# Interface chemistry of a minibinder for a JAB domain protein

The target was a JAB domain-containing protein from Actinomycetes, possibly a single domain of the full protein. Its site consisted mainly of a strand near the N-terminus and a neighboring stretch near the C-terminus.

Target sequence: MTPLAKVLEVAPDVLATIGEAAGAAHPCETGGLLLGWWDDGQVVVRHAIEVQDPEATHTSWVRVESTAQAALEKALDRLPHPWLGYVGDWHSHPAACGASSQDITSIQHASDQYEQPLVLLVHRADDLVEAVVTESAKHALMHGLLSETLEKESS

Starting minibinder, 77 residues: SAEEALRNAKVLAVNPGVGEFIVIILASNGTIYVLQITDPVGPYKLSPEELARHKREVRRLALRILREYLERKERRQ

The binder's third strand paired with the target's N-terminal strand through backbone hydrogen bonds, while its second helix lay against target P3, V7 and Q42 and formed salt bridges with E9 and D39. All structures and outcomes described here were computed, and none was confirmed by experiment. Each variant was made from, and compared with, the best design at that point, called the parent.

## 1. L61Y

L61, in the binder's second helix, rested against target P3. Replacing it with tyrosine left the ranking about the same, and the mutation was not kept. The tyrosine reached target M1 and hydrogen-bonded to the P3 backbone, but binder I65 lost contact with target T2 and A5, so gains and losses may have canceled.

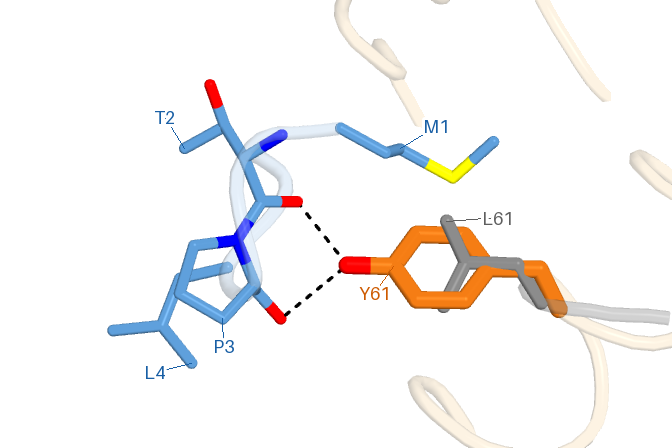
L61Y beside target M1 to L4, with the old side chain in gray, the new one in orange and target residues in blue. Throughout, dashed lines are the polar contacts of just the one model drawn; the discussion ignores those that don't recur across predictions.

## 2. V34M

In the binder's pairing strand, V34 shared a backbone hydrogen bond with target L8 and touched L8, M142 and L146. Methionine here was predicted to boost binding, and this variant became the parent. M34 kept those contacts and extended to target A131, H143 and G144. Its longer, flexible side chain probably filled a largely nonpolar hollow that valine had only partly occupied.

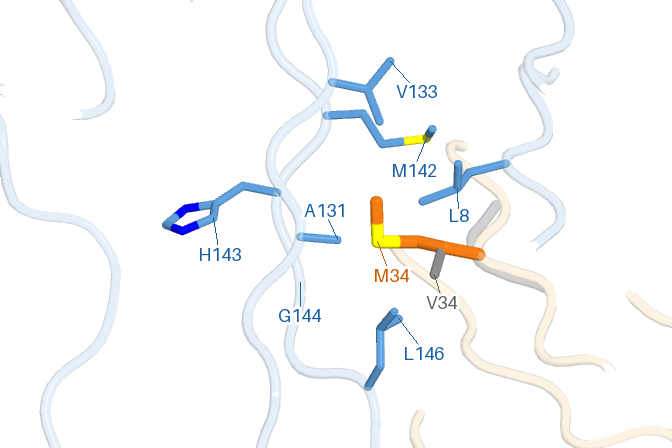
V34M among target L8, A131, M142, H143, G144 and L146.

## 3. T38P

Binder T38, at the end of the same strand, made a backbone hydrogen bond with target L4. Proline was predicted to be harmless but offered no gain, so the parent stood. Lacking an amide hydrogen, P38 lost the bond and leaned against L4 instead, a nonpolar contact that may have compensated.

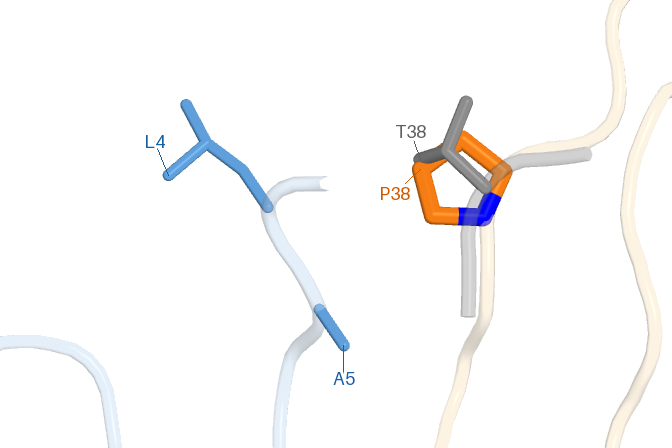
T38P next to target L4 and A5.

## 4. Y33N

Y33 of the binder's pairing strand lay against target E9. With asparagine in its place, the variant ranked far worse and was discarded. N33 only grazed target V7, L8 and E9, which suggested that a short polar side chain could not cover the surface as the aromatic ring had.

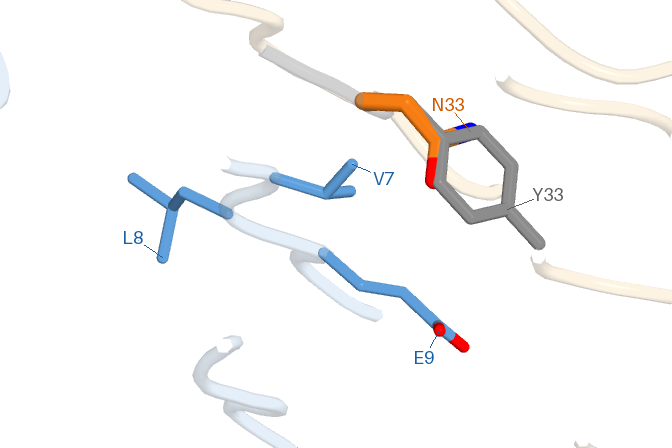
Y33N opposite target V7, L8 and E9.

## 5. M34Q

Glutamine replaced binder M34, which occupied the hollow between target L8, A131 and M142. The exchange was computed to be unfavorable, and methionine stayed. Q34 lost target A131, H143 and G144, although binder R72 gained a salt bridge with target D40. Since glutamine is about as long as methionine, its polar amide was the likely drawback.

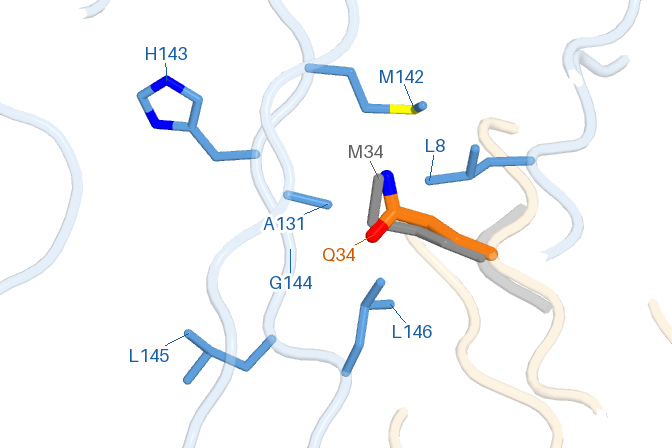
M34Q with target L8, A131 and M142 to L146.

## 6. M34W

The same binder methionine, whose contacts included target H143 and L146, was next changed to tryptophan. This variant ranked worse and was set aside. The ring reached target V10 and retained L8, A131, M142 and G144, but gave up H143 and L146. A rigid, bulky group apparently fitted the hollow less well than a flexible chain.

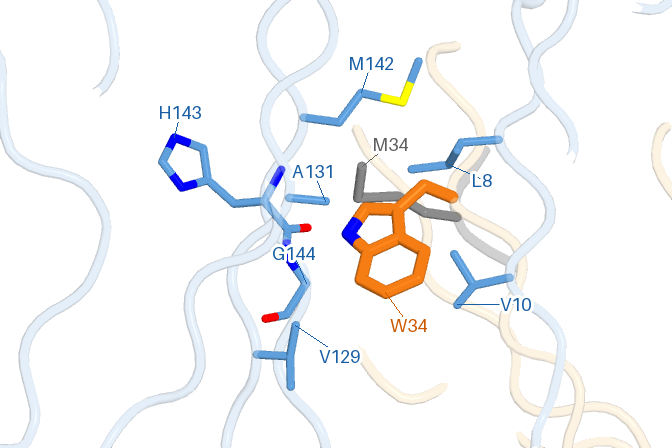
M34W amid target L8, V10, A131 and M142 to G144.

## 7. L35E

Binder L35 made a nonpolar contact with target V7 across the paired strands. Glutamate at this position was predicted to diminish binding sharply and was rejected. The binder could no longer be placed reliably on the target, so its new contacts were unknown. The cost of burying a charge against valine was a plausible cause.

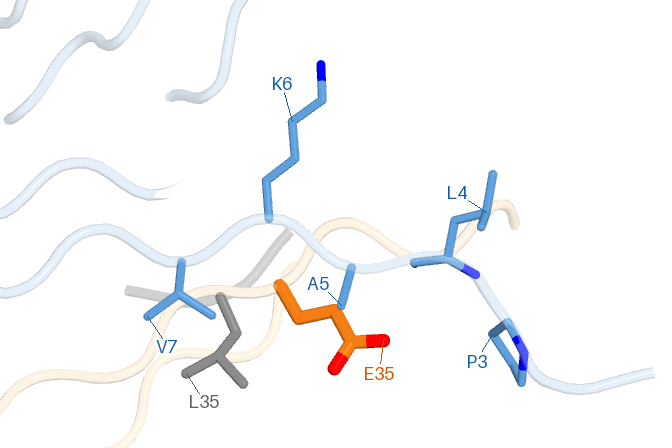
L35E laid onto the parent's pose, beside target P3 to V7.

## 8. K10R, V14I and T38P

Among these binder residues, K10 brushed target L150, V14 had no consistent partner, and T38 bonded to the backbone of target L4. Together the mutations were computed to be neutral, and none was retained. R10 skimmed target E148, I14 stayed free and P38 again rested on L4, while binder I32 lost target L15. The result matched that of T38P alone.

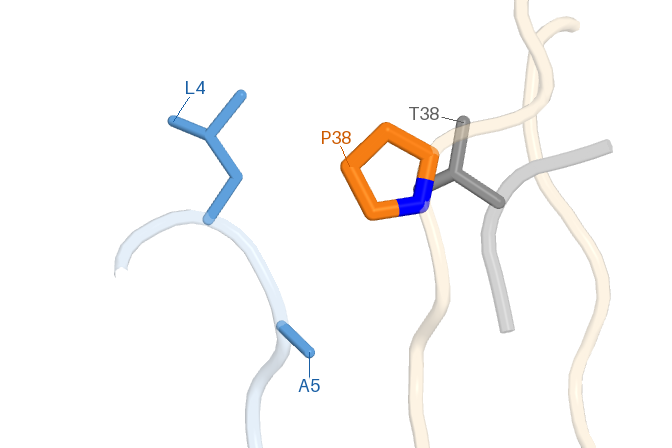
T38P in the combined variant, near target L4 and A5.

## 9. I24V

I24, in the binder's second strand, touched target L146. Shortening it to valine made little difference to predicted binding, and the parent was unchanged. V24 still reached L146, so the extra carbon of isoleucine seemed dispensable.

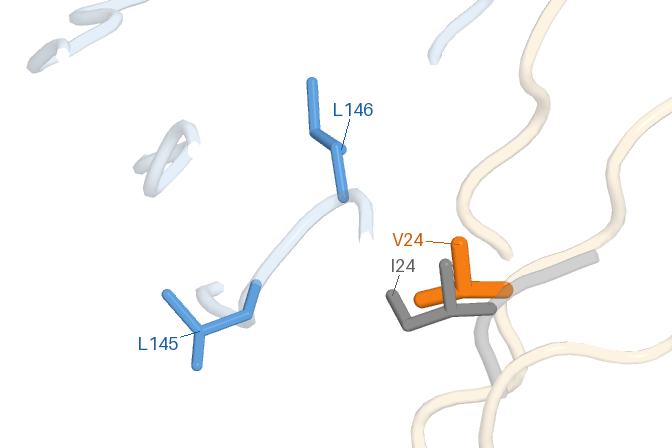
I24V alongside target L145 and L146.

## 10. V14N, N29I and T31W

In the parent, binder V14 made no lasting contact, loop residue N29 lightly touched target P12, and T31 sat against target E9. The combination was predicted to be very harmful and was dropped. No dependable arrangement of the complex emerged. Tryptophan may have crowded the paired strands, but its effect could not be separated from those of the other mutations.

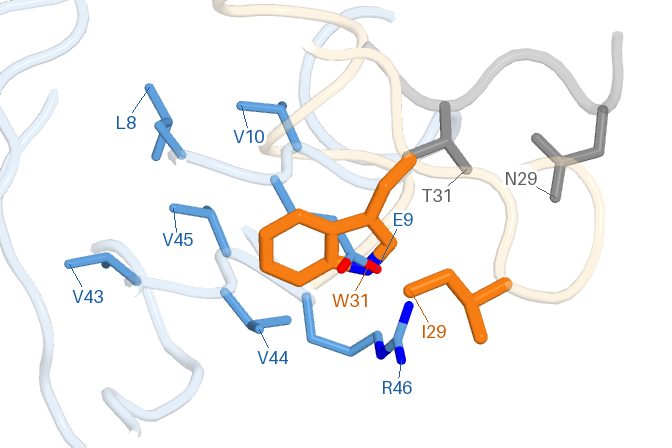
T31W and N29I laid onto the parent's pose, near target L8 to V10 and V43 to R46.

## 11. Y33V

Valine took the place of binder Y33, which covered target E9. The mutation was computed to be strongly unfavorable, and tyrosine remained. Like asparagine, valine made only glancing contact with target V7, L8 and E9. Because valine is nonpolar and well suited to strands, the loss of the large ring best explained both results.

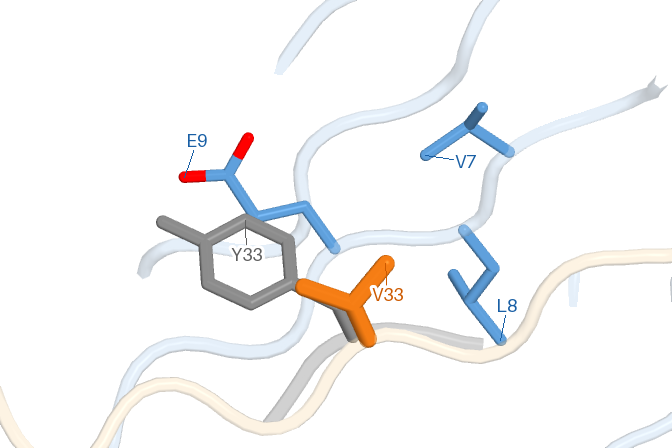
Y33V facing target V7, L8 and E9.

## 12. M34S

Binder M34, spanning the hollow from target L8 to G144, was cut back to serine. This was predicted to diminish binding and was not adopted. S34 held the backbone hydrogen bond but touched only L8. Nearby, binder I24 gained target L145 and binder I32 lost target L15. The small polar side chain presumably left the hollow empty.

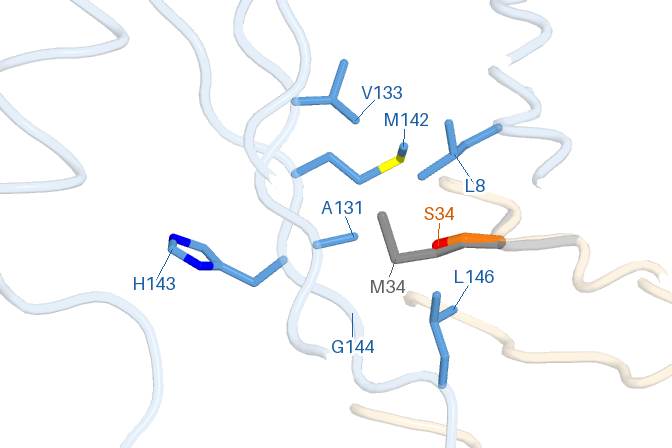
M34S with target L8, A131, M142, G144 and L146.

## 13. G42N

G42 lay in a binder loop and had no regular contact with the target. The asparagine variant ranked better and became the new parent. N42 did not engage the target either, although a salt bridge appeared elsewhere, between binder R76 and target D40. Asparagine may have restrained the loop, but the local contacts did not explain the gain.

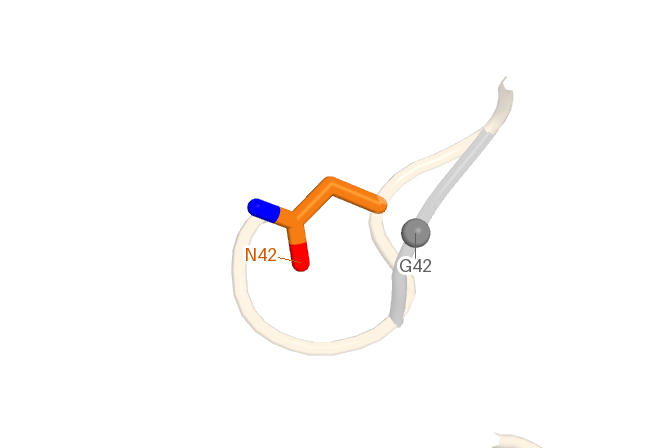
G42N, with no target residue near enough to be drawn.

## 14. A5L

Binder A5, in the first helix, had no partner on the target. A leucine there ranked about level with the parent and was not carried forward. It too stayed off the interface. Binder T38 lost some contact with target L4, and the bridge from binder R76 to target D40 disappeared, suggesting that neither contributed much.

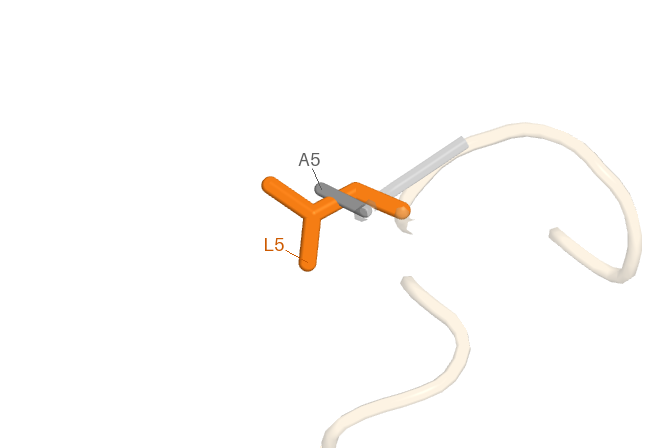
A5L, with no target residue close enough to show.

## 15. K10M, I32L and Y33R

Binder K10 had no persistent contact in this parent, I32 paired with target V10 and touched L146, and Y33 lay over target E9. Mutating them together was predicted to diminish binding greatly, so the parent was kept. The binder's position became too uncertain to assign contacts. Losing Y33 could have sufficed, given the single mutations there, though K10M and I32L may have contributed.

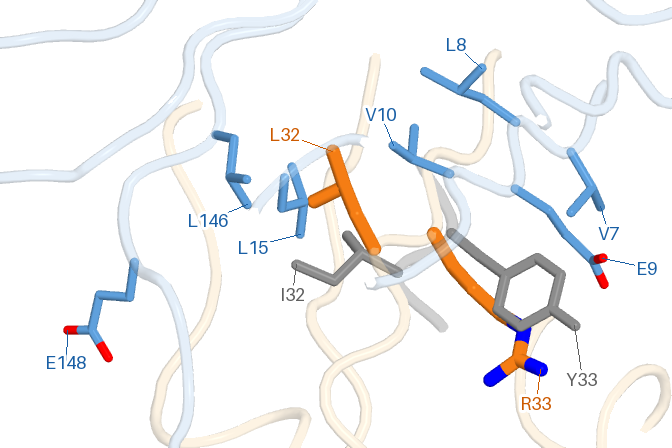
I32L and Y33R with target V7 to V10, L15 and L146.

## 16. E20K, L61S and K73Q

On the binder, E20 grazed target L141, L61 met target P3, and K73 formed a salt bridge with target E9. This set was computed to be unfavorable and went no further. K20 brushed target M142, S61 lost P3, and Q73 traded the salt bridge for a hydrogen bond to target D39. Binder R76 also parted from target D40. Weaker anchoring of the second helix was a reasonable explanation, although no mutation was tested alone.

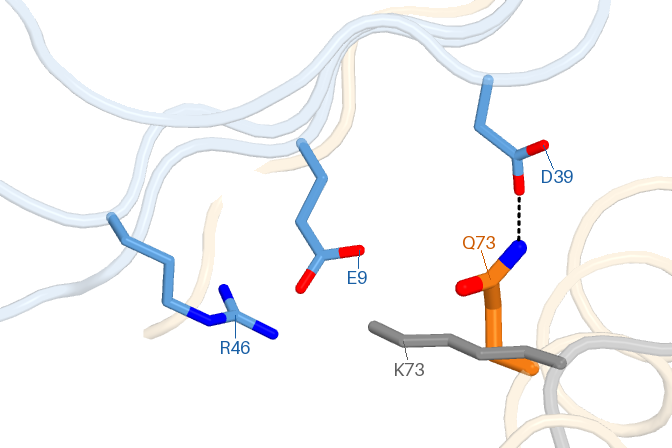
K73Q near target E9, D39 and R46.

## 17. L26Q, T38P and Y69F

Binder L26 made marginal contact with target E148, while T38 touched target L4 and bonded to its backbone. Binder Y69 lay against target V7 and Q42 and hydrogen-bonded to E9. The mutations were jointly predicted to be helpful, and all passed into the parent.

F69 kept V7 and Q42 without the hydrogen bond, P38 rested on L4, and Q26 had no stable partner. The bridge from binder R76 to target D40 was lost. These contacts did not account for the improvement. T38P had been neutral in an earlier parent, which hinted at L26Q or Y69F, but neither was isolated.

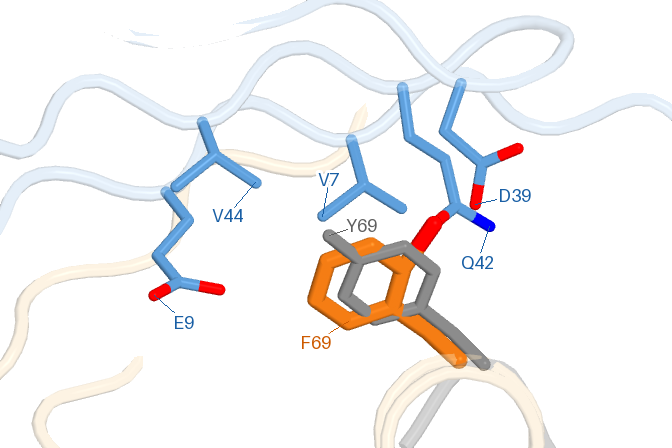
Y69F among target V7, E9, D39, Q42 and V44.

## 18. N15D

N15, in the binder's first strand, just reached target T149. Changing it to aspartate gave a variant that ranked worse and was not kept. D15 lost that contact, and binder L12 came away from target E148. The new negative charge may have been repelled by the target's acidic tail, which includes E148 and E151.

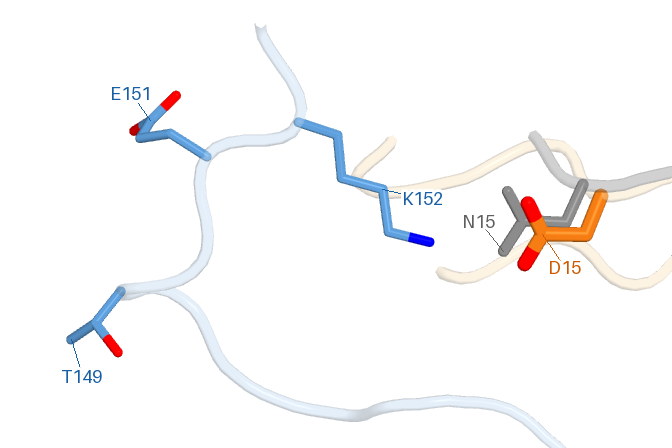
N15D beside target T149, E151 and K152.

## 19. G30I, Y33K and F69H

Binder G30 skimmed target P12, Y33 covered target E9, and F69 sat against target V7 and Q42. Their joint replacement was computed to be highly unfavorable, leaving the parent in place. The prediction settled on no trustworthy binding position. The result agreed with earlier losses of Y33, although added bulk at position 30 or a more polar ring at 69 could also have mattered.

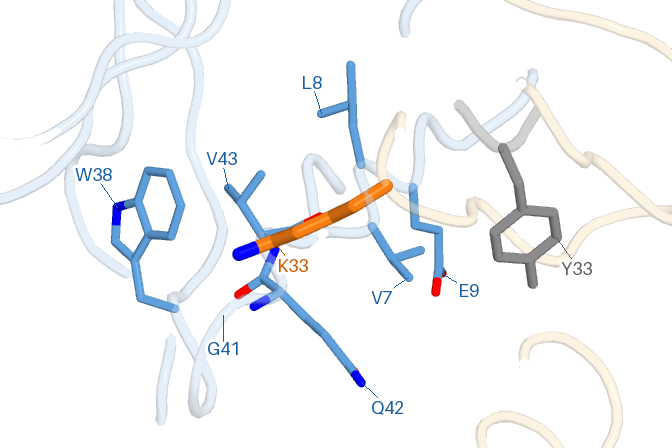
Y33K laid onto the parent's pose, near target V7 to E9, W38 and Q42.

## The best design and what the target favored

The best design was variant 17, which carried L26Q, V34M, T38P, G42N and Y69F. It ranked far better than the starting design, and its interface was predicted with confidence.

Final sequence: SAEEALRNAKVLAVNPGVGEFIVIIQASNGTIYMLQIPDPVNPYKLSPEELARHKREVRRLALRILREFLERKERRQ

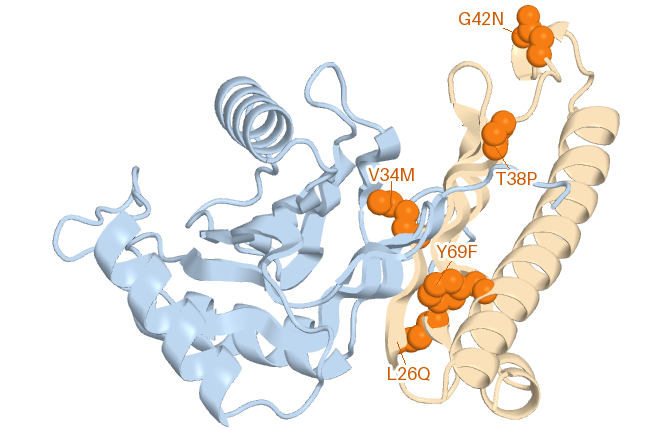
The whole final complex, with the target in pale blue, the binder in pale orange and side chains that differ from the start as orange spheres.

The predictions favored an interface built on strand pairing, with binder positions 32, 34 and 36 hydrogen-bonded to the backbone of target V10, L8 and K6. Along that strand they preferred a large aromatic tyrosine at 33 against target E9, a long, flexible, nonpolar methionine at 34 in the hollow by target L8, A131 and M142, and a nonpolar leucine at 35 against target V7.

Around this core, the best design held an aromatic ring at binder position 69 against target V7 and Q42, and positive charges at 73 and 76 opposite target E9 and D39. Binder position 24 accepted isoleucine or valine, position 38 accepted threonine or proline, and asparagine outranked glycine at 42 for reasons that remained unclear.

The changes to avoid, by these predictions, were above all a small residue at binder position 33 or a negative charge at 35, followed by a polar or oversized side chain at 34 and an acidic one at 15, near the target's acidic tail.